Scientist: The target is a cyclic phosphodiesterase-like protein from Nitzschia inconspicua, and the design is an 80-residue minibinder.

The target sequence is: MASQMETISTTTTVSKHSQQRLPPNTQLSLWLVPPEPQRTTLQSEIDRLAKQYGGPTFPPHVTLMGRIEVTTLQEQQLVIDRLHSAIRRRQQQQQPGSIKCRFESFLTFPQCWNQALIAEMEQTPDLIELCDLVRQAVGQTQSGWKFPSPSNVPHLSLFYGTEDSVPAITDISTVLLPLSFDAHKMEVYRLQTGLEYVPTWERMATIDLCYHDDDNSNINCKNSIGSS

The starting binder is: MEEVIEKTRKFFANLDPENIYDVKIKSIEDKGKGVYDVIVLAYSKKDGKRYLTEYTTIVKVLPEGRLFYHLKSSVEKKLN

The two are predicted to dock like this:
């Protein structure tokens, strides 16, 4: 029950006013997440590749925006609050709805551990508009950006690893992917950059793309109601 | 071949559509069985500075028609 002598004052101080500094190089990453059953299919392929080629497992996601630098818990919460506000305004100004994510092409870039195997998403107007909306809401210039890079556009990673572990081209032709999925939610993840940190990635927030102020309304998306 | 060239140019242009202003196929070699060796030049501009990135790429046409890109290397050069 009580498993350890707590250092309550330290822990309480850290969580109460959100002014604790985060570790250096802490970033947020903003994701669209696949619903079931596509989530399970994608997770199975990620897990298979990780086992076969020696890499970490991770949740399936389309990256909308990465490298959002934060130095304190207060900055983290401000970003999350801005994202919530932006999505609420989007719903009020236009018909709320999910975002279709279609797999257009695939690539491997062995020089970059985080681009070892990715699926590029079709850059539909709705997806690009959402990307632009969230970038405006966050308001940061992404430092350290290298030009041009596949990781700078919406994509779904299938494998992270070093050059020696990158899947062979032949193996890629056997990857089982859905043609598309409809994303109903965004997630905000906190991470530090590096292959060794992938297992430590942590969800900080979930933002329902289909949120409606009327909690009992079903006018938005499939059964994504009342979350805020 | 012409479809592969078009799709490849579009793929690289779409890596950063706001900043890439031109993409050229420097060379393309049909290796058979839907596999191509392609060298791509991507010209970009950011903050008044111009860059050329040369990609050494293998392109494979998948059975369902989508393309797979293996980026063997990229070399970036600042032009100004």

Where does it sit?

Colleague: Its fourth strand pairs with a target strand through backbone hydrogen bonds to Phe106 and Thr108, while its first helix and the following loop lie against target Leu107, Gln123, Pro148 and Pro150. Every residue we discuss numbered above 100 is the target's, and the rest are the binder's. All structures and changes in binding here are computed, not measured.

Scientist: What does the first step, Leu67Ser + Ser74Val, do?

Colleague: The result is expected to be a stronger binder, so both mutations are kept. Both lie in the fourth strand. Ser67 preserves the backbone hydrogen bond with target Phe106, and the nonpolar Val74 rests against target Phe109, which serine only grazed. Binder Leu15 also gains target Leu107 and Ser151. This step cannot tell us which mutation matters.

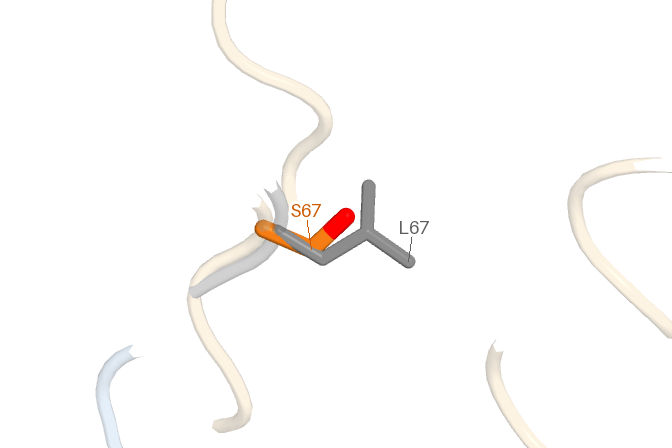
Leu67Ser is shown with the old side chain gray and the new one orange; target residues are blue in close-ups, but none is near enough here. Here and below, any dashes link polar atoms that lie close in one sampled model; the text follows the consensus of the predictions, so the two can differ.

Scientist: What about Leu71Met, in the same strand?

Colleague: That is expected to give a weaker binder, so Leu71 stays. Methionine keeps target Leu107 and Phe109 and adds a backbone hydrogen bond to Gln111, but loses Pro150. Branched leucine probably fills this hydrophobic patch better than a flexible, unbranched chain.

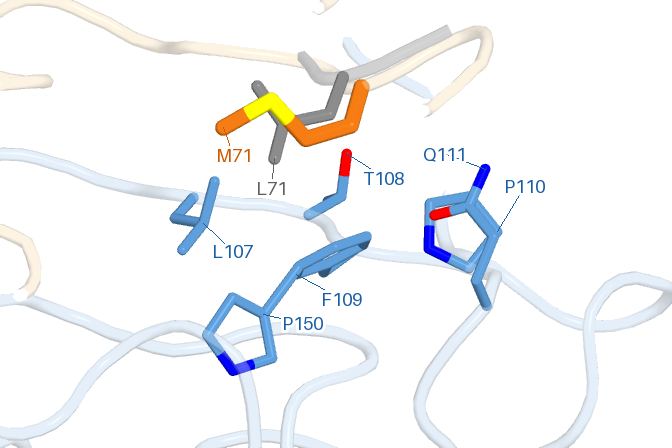
Leu71Met is shown with target Leu107, Phe109, Gln111 and Pro150.

Scientist: And Leu15Phe + Phe68Lys?

Colleague: A much weaker binder is expected, and neither is kept. At the helix's end, Phe15 reaches target Pro148 and Pro150 but gives up Ser151 and the backbone hydrogen bond with Asn152. Binder Glu18 loses its salt bridge to target Arg135. Lys68 still meets target Phe106 and Ile172, though a charge may be costly on that nonpolar surface. Either mutation could be responsible.

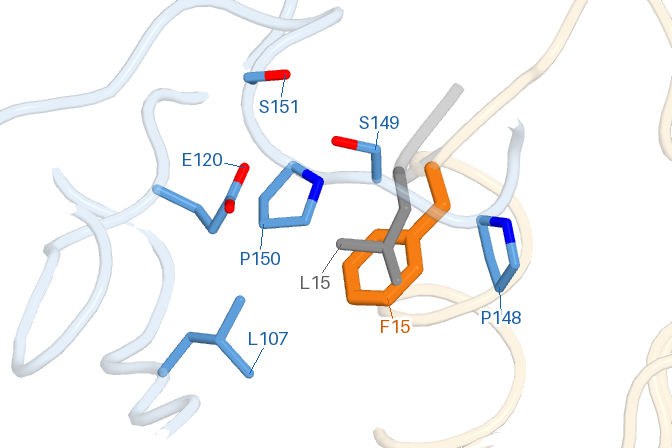
Leu15Phe appears with target Leu107, Pro148, Pro150 and Ser151.

Scientist: How does Ser67Leu + Lys72Pro fare?

Colleague: It is expected to be a far weaker binder than the best design so far. The complex cannot be placed reliably, so its contacts are unknown. Lys72 made a backbone hydrogen bond to target Gln111, and proline, rigid and lacking an amide hydrogen, may distort the strand. Restoring Leu67 could also contribute.

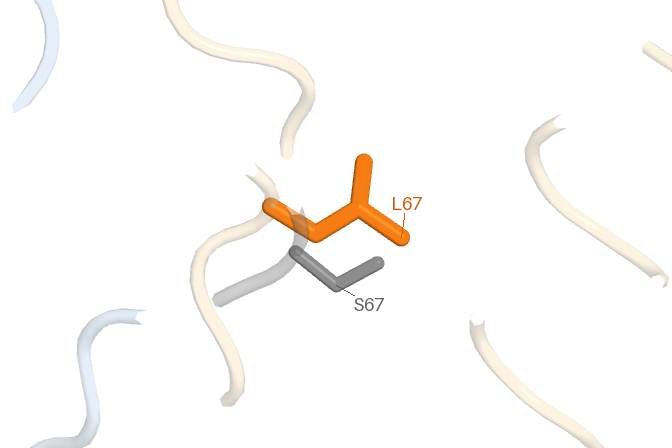
Ser67Leu is shown with no target residue near enough to draw.

Scientist: What happens with Pro17Tyr + His70Phe?

Colleague: This pair is also expected to be a much weaker binder. In the loop, Tyr17 keeps target Val153 and adds Ile128. In the fourth strand, Phe70 touches target Thr108 and Pro110 but loses histidine's hydrogen bond to Thr108 and its contact with Ile169. Binder Leu15 also parts from target Leu107, Ser151 and Asn152.

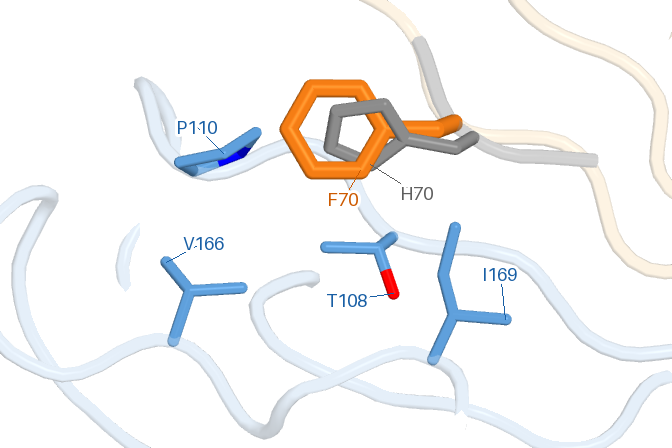
His70Phe is shown with target Thr108, Pro110, Val166 and Ile169.

Scientist: And His70Phe alone?

Colleague: Again a much weaker binder is expected, so this mutation suffices for a large loss. Phe70 touches only target Thr108, without the hydrogen bond, and binder Leu15 loses target Leu107. The site seems to suit histidine's smaller, polar ring.

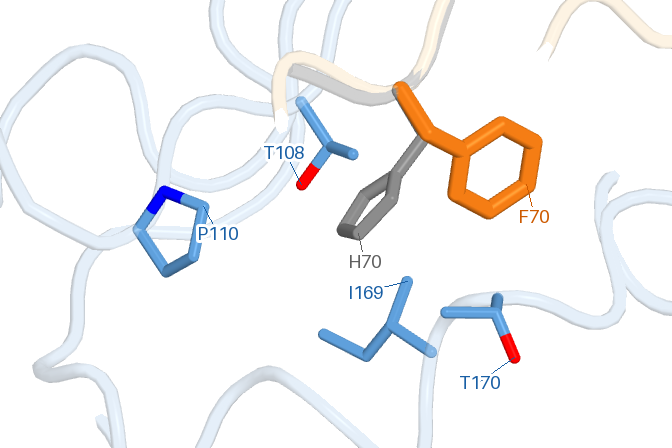
His70Phe appears beside target Thr108, Pro110, Ile169 and Thr170.

Scientist: What about Asn14Leu + His70Leu?

Colleague: Together they are expected to make a weaker binder. Leu14, in the helix, keeps the backbone hydrogen bond to target Gln123 and now leans against that residue. Leu70 contacts target Thr108, Pro110 and Ile169, but its side chain cannot hydrogen-bond. Binder Leu15 loses target Leu107, Ser151 and Asn152, so the cost could arise in either region.

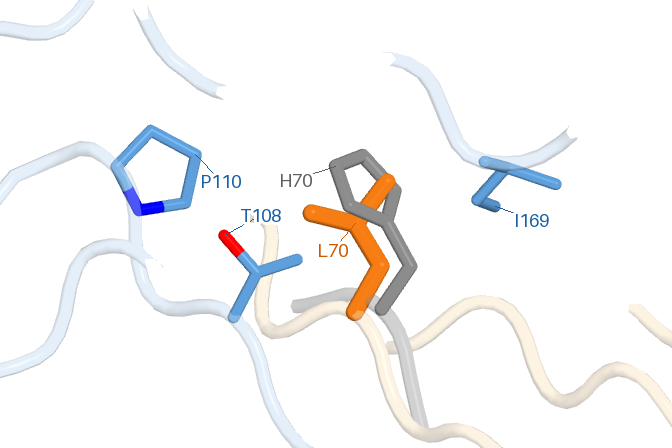
His70Leu is shown with target Thr108, Pro110 and Ile169.

Scientist: How about Phe11Met + Lys60Arg?

Colleague: The expectation is a weaker binder, leaving the best design so far unchanged. From the helix, Phe11 spans target Ser105, Leu107 and Glu120, whereas methionine reaches only Leu107. Position 60, in the third strand, merely skims the target with either side chain. Losing the broad ring is a plausible cause, though it is not isolated.

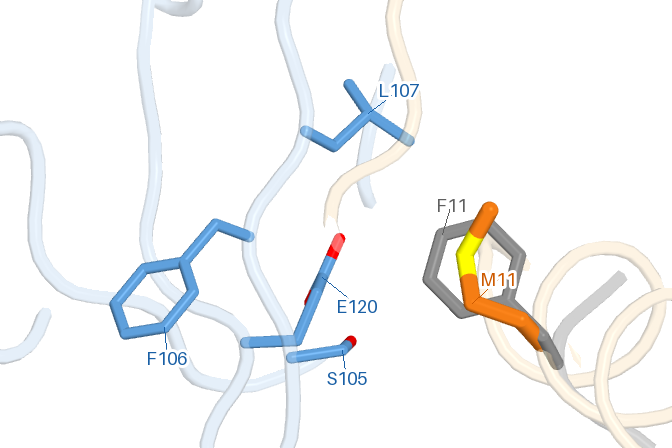
Phe11Met appears with target Ser105, Phe106, Leu107 and Glu120.

Scientist: What does Phe68Leu do?

Colleague: It is expected to be a stronger binder and becomes the best design so far, with Ser67 and Val74 retained. From the pairing strand, Leu68 keeps target Phe106 and Ile172 and adds Ile169. Leucine remains hydrophobic, and its smaller, branched shape may fit better between the target's strand and helix.

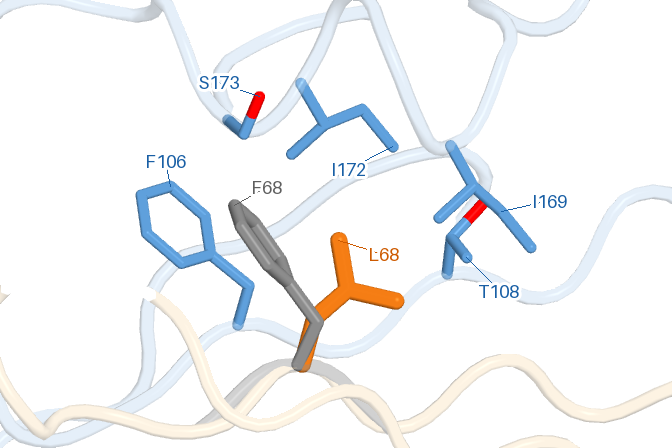
Phe68Leu is shown with target Phe106, Ile169 and Ile172.

Scientist: And Leu15Phe + Lys46Tyr?

Colleague: That design is expected to be a weaker binder. Tyr46, in the second strand, finds target Phe147 where lysine had no lasting partner. Phe15 shifts toward target Pro148, Ser149 and Pro150, losing Ser151 and the backbone bond with Asn152, while binder Asp16 and Pro17 leave target Asn152 and Val153. The new contacts apparently do not repay those losses.

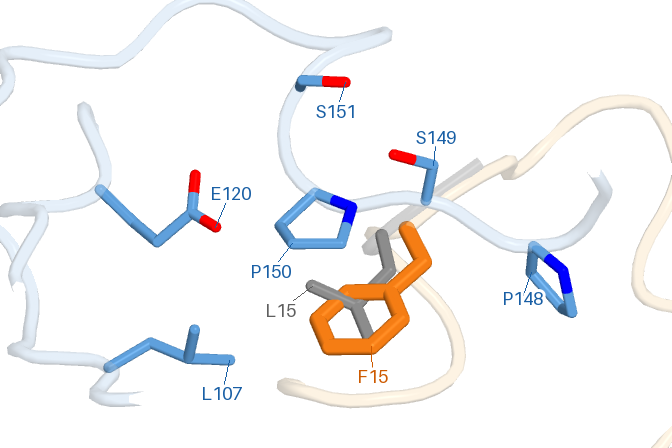
Leu15Phe is shown with target Leu107 and Pro148 through Ser151.

Scientist: What about Leu15Phe + His70Arg?

Colleague: Here too a weaker binder is expected. Phe15 makes the same exchange of partners, and binder Leu71 loses target Pro150. Arg70 keeps target Thr108 and Ile169 but not Pro110. Both positions give something up, and their effects cannot be separated here.

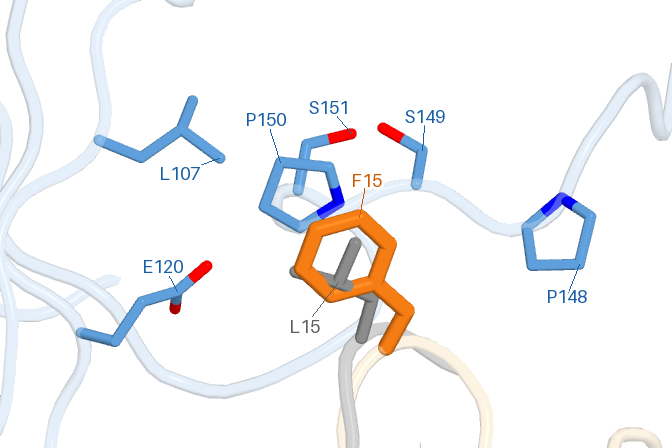
Leu15Phe appears near target Leu107, Glu120, Pro148 and Pro150.

Scientist: How does Val35Thr + His70Arg compare?

Colleague: Against the best design so far, it is expected to be a weaker binder. Position 35, in the second strand, has no persistent target contact either way. Arg70 retains only target Thr108, and binder Leu15 loses its backbone bond with target Asn152. That makes the arginine the likelier cause.

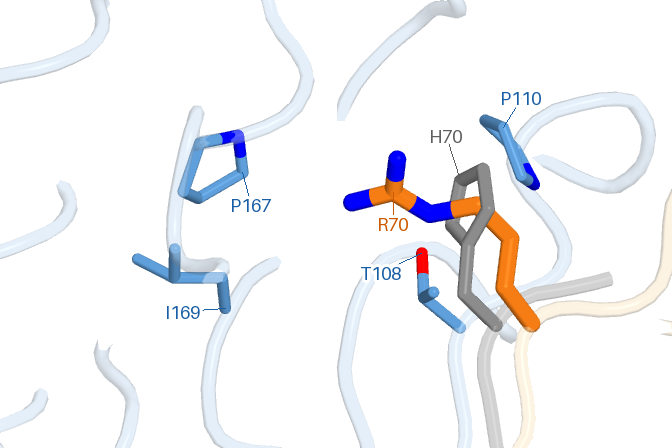
His70Arg is shown with target Thr108, Pro110, Pro167 and Ile169.

Scientist: And Glu3Ala + Leu15Phe?

Colleague: This combination is expected to yield a weaker binder. Helix position 3 stays off the interface. Phe15 again forfeits the backbone bond with target Asn152, although binder Tyr55 gains a hydrogen bond to the backbone of target Pro148. The recurring pattern suggests that the larger ring unseats the neighbouring binder loop, but each Phe15 design carries a second mutation.

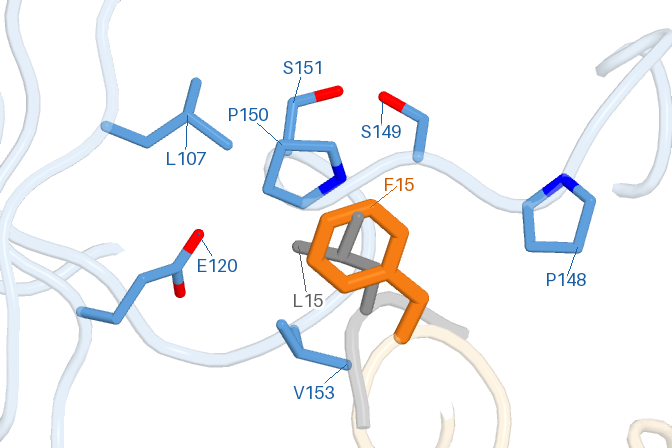
Leu15Phe is shown with target Leu107, Pro148, Pro150 and Val153.

Scientist: What does His70Arg do by itself?

Colleague: Alone, it is still expected to be a weaker binder, so His70 stays. Arginine keeps target Thr108 but loses Pro110 and Ile169, and binder Leu15 again loses target Ser151 and Asn152. A long, charged chain probably sits less snugly here than histidine's compact ring.

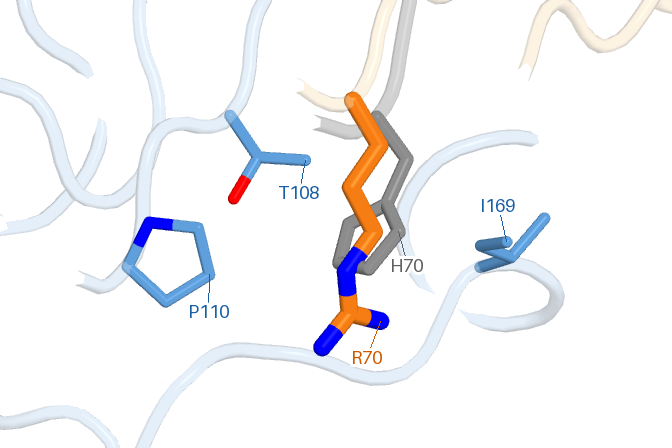
His70Arg appears with target Thr108, Pro110 and Ile169.

Scientist: What about Lys33Asp?

Colleague: Binding is expected to be about the same, and the mutation is not kept. This loop position has no lasting target contact with either residue, which may be why reversing its charge matters so little.

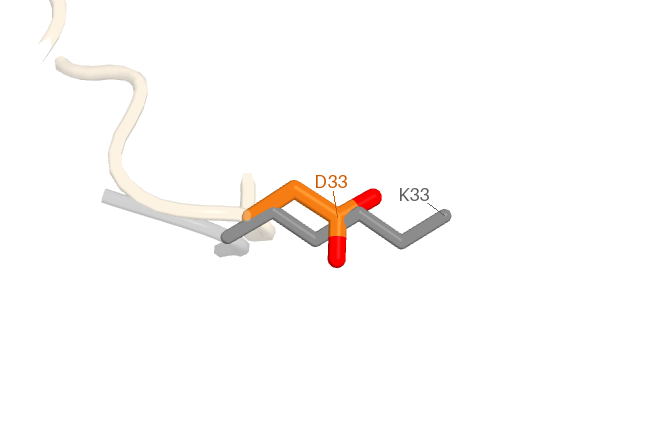
Lys33Asp is shown with no target residue within drawing range.

Scientist: And Arg66Gly?

Colleague: It is expected to be neither a stronger nor a weaker binder, so Arg66 remains. Arginine lies against target Glu104, while glycine only brushes Glu104 and Ser105. Further along the strand, binder Ser67 and His70 gain hydrogen bonds to target Ser105 and Thr108, respectively. These may compensate, or the arginine may simply contribute little.

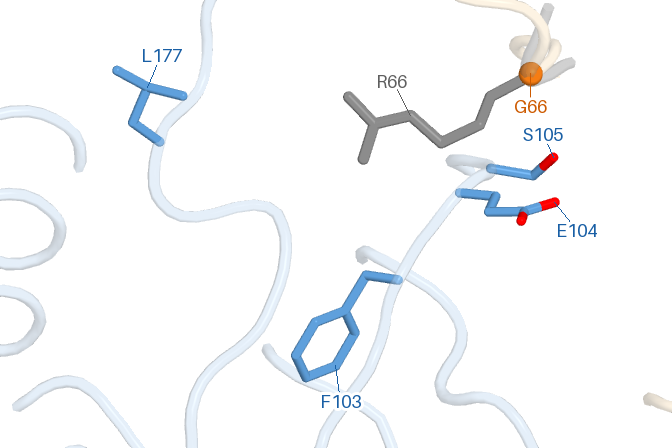
Arg66Gly is shown with target Phe103, Glu104, Ser105 and Leu177.

Scientist: What happens with Asp47Thr + Tyr69Met?

Colleague: A much weaker binder is expected. Met69 preserves the backbone pairing with target Phe106 and Thr108 but loses tyrosine's contact with Ser105. In the binder helix, Phe11, Asn14 and Leu15 all shed contacts, while loop position 47 loses only a glancing touch on target Ser143. Tyrosine may help seat strand and helix together, though its role is not isolated.

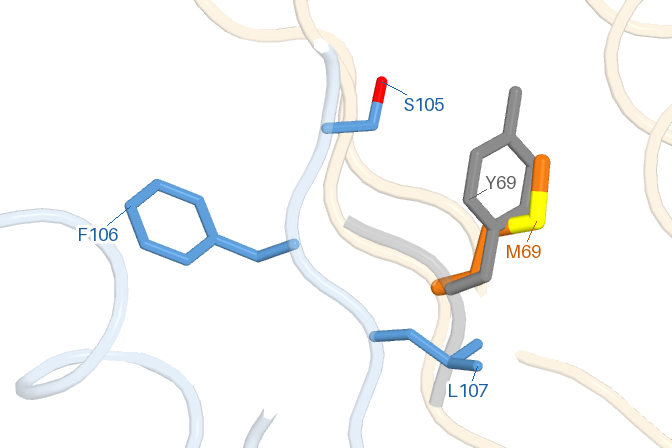
Tyr69Met appears with target Ser105, Phe106 and Leu107.

Scientist: How about Val74Ser?

Colleague: Predicted binding is essentially unchanged, and Val74 stays. Serine now rests against target Phe109 as valine does, and binder Arg66 gains a hydrogen bond to the backbone of target Phe103. This hints that Leu67Ser mattered more in the first step, although position 68 has since changed and the contacts at 67 offer no explanation.

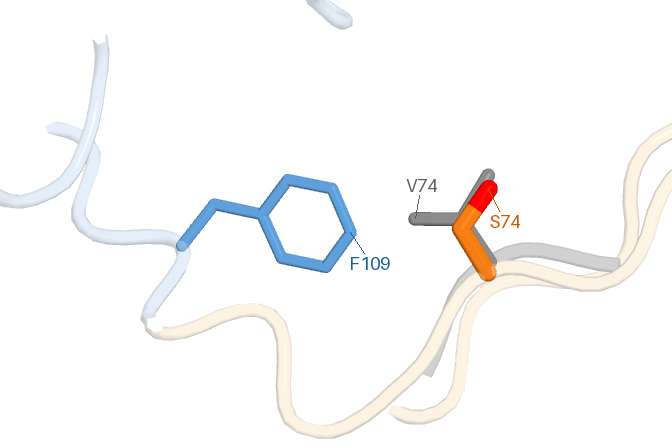
Val74Ser is shown beside target Phe109.

Scientist: Which design is best overall?

Colleague: The one carrying Leu67Ser + Phe68Leu + Ser74Val. It is expected to be a much stronger binder than the start, and its interface is predicted with confidence.

Its sequence is: MEEVIEKTRKFFANLDPENIYDVKIKSIEDKGKGVYDVIVLAYSKKDGKRYLTEYTTIVKVLPEGRSLYHLKSVVEKKLN

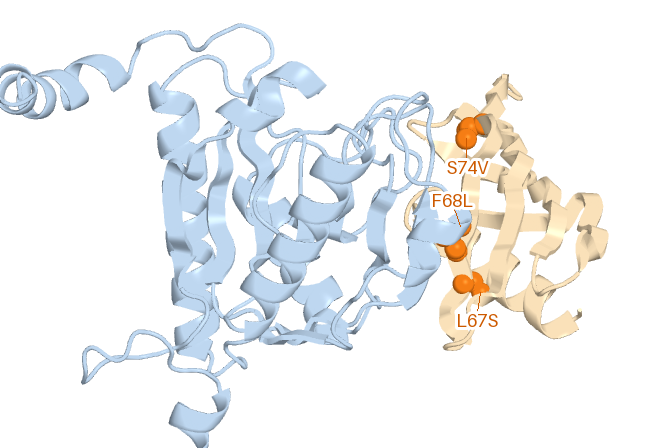
The whole final complex shows the target in pale blue and the binder in pale orange, with side chains that differ from the start as orange spheres.

Scientist: So what does this target want from a binder?

Colleague: The predictions favor a strand that pairs with target Phe106 and Thr108 and carries closely fitting side chains. The clearest preferences come from single mutations: leucine over phenylalanine at 68, against target Phe106, Ile169 and Ile172; histidine over phenylalanine or arginine at 70, beside Thr108 and Pro110; and leucine over methionine at 71, against Leu107, Phe109 and Pro150.

Paired mutations suggest, less firmly, keeping aromatic Phe11 and Tyr69, small Ser67, and Leu15, whose backbone bonds with target Asn152. They argue against lysine at 68, proline at 72 and phenylalanine at 15. Positions 33, 66 and 74 tolerate the single mutations tried. Throughout, the predictions favor preserving the fit of strand, helix and loop together over adding bulk that gains new contacts at the expense of existing ones.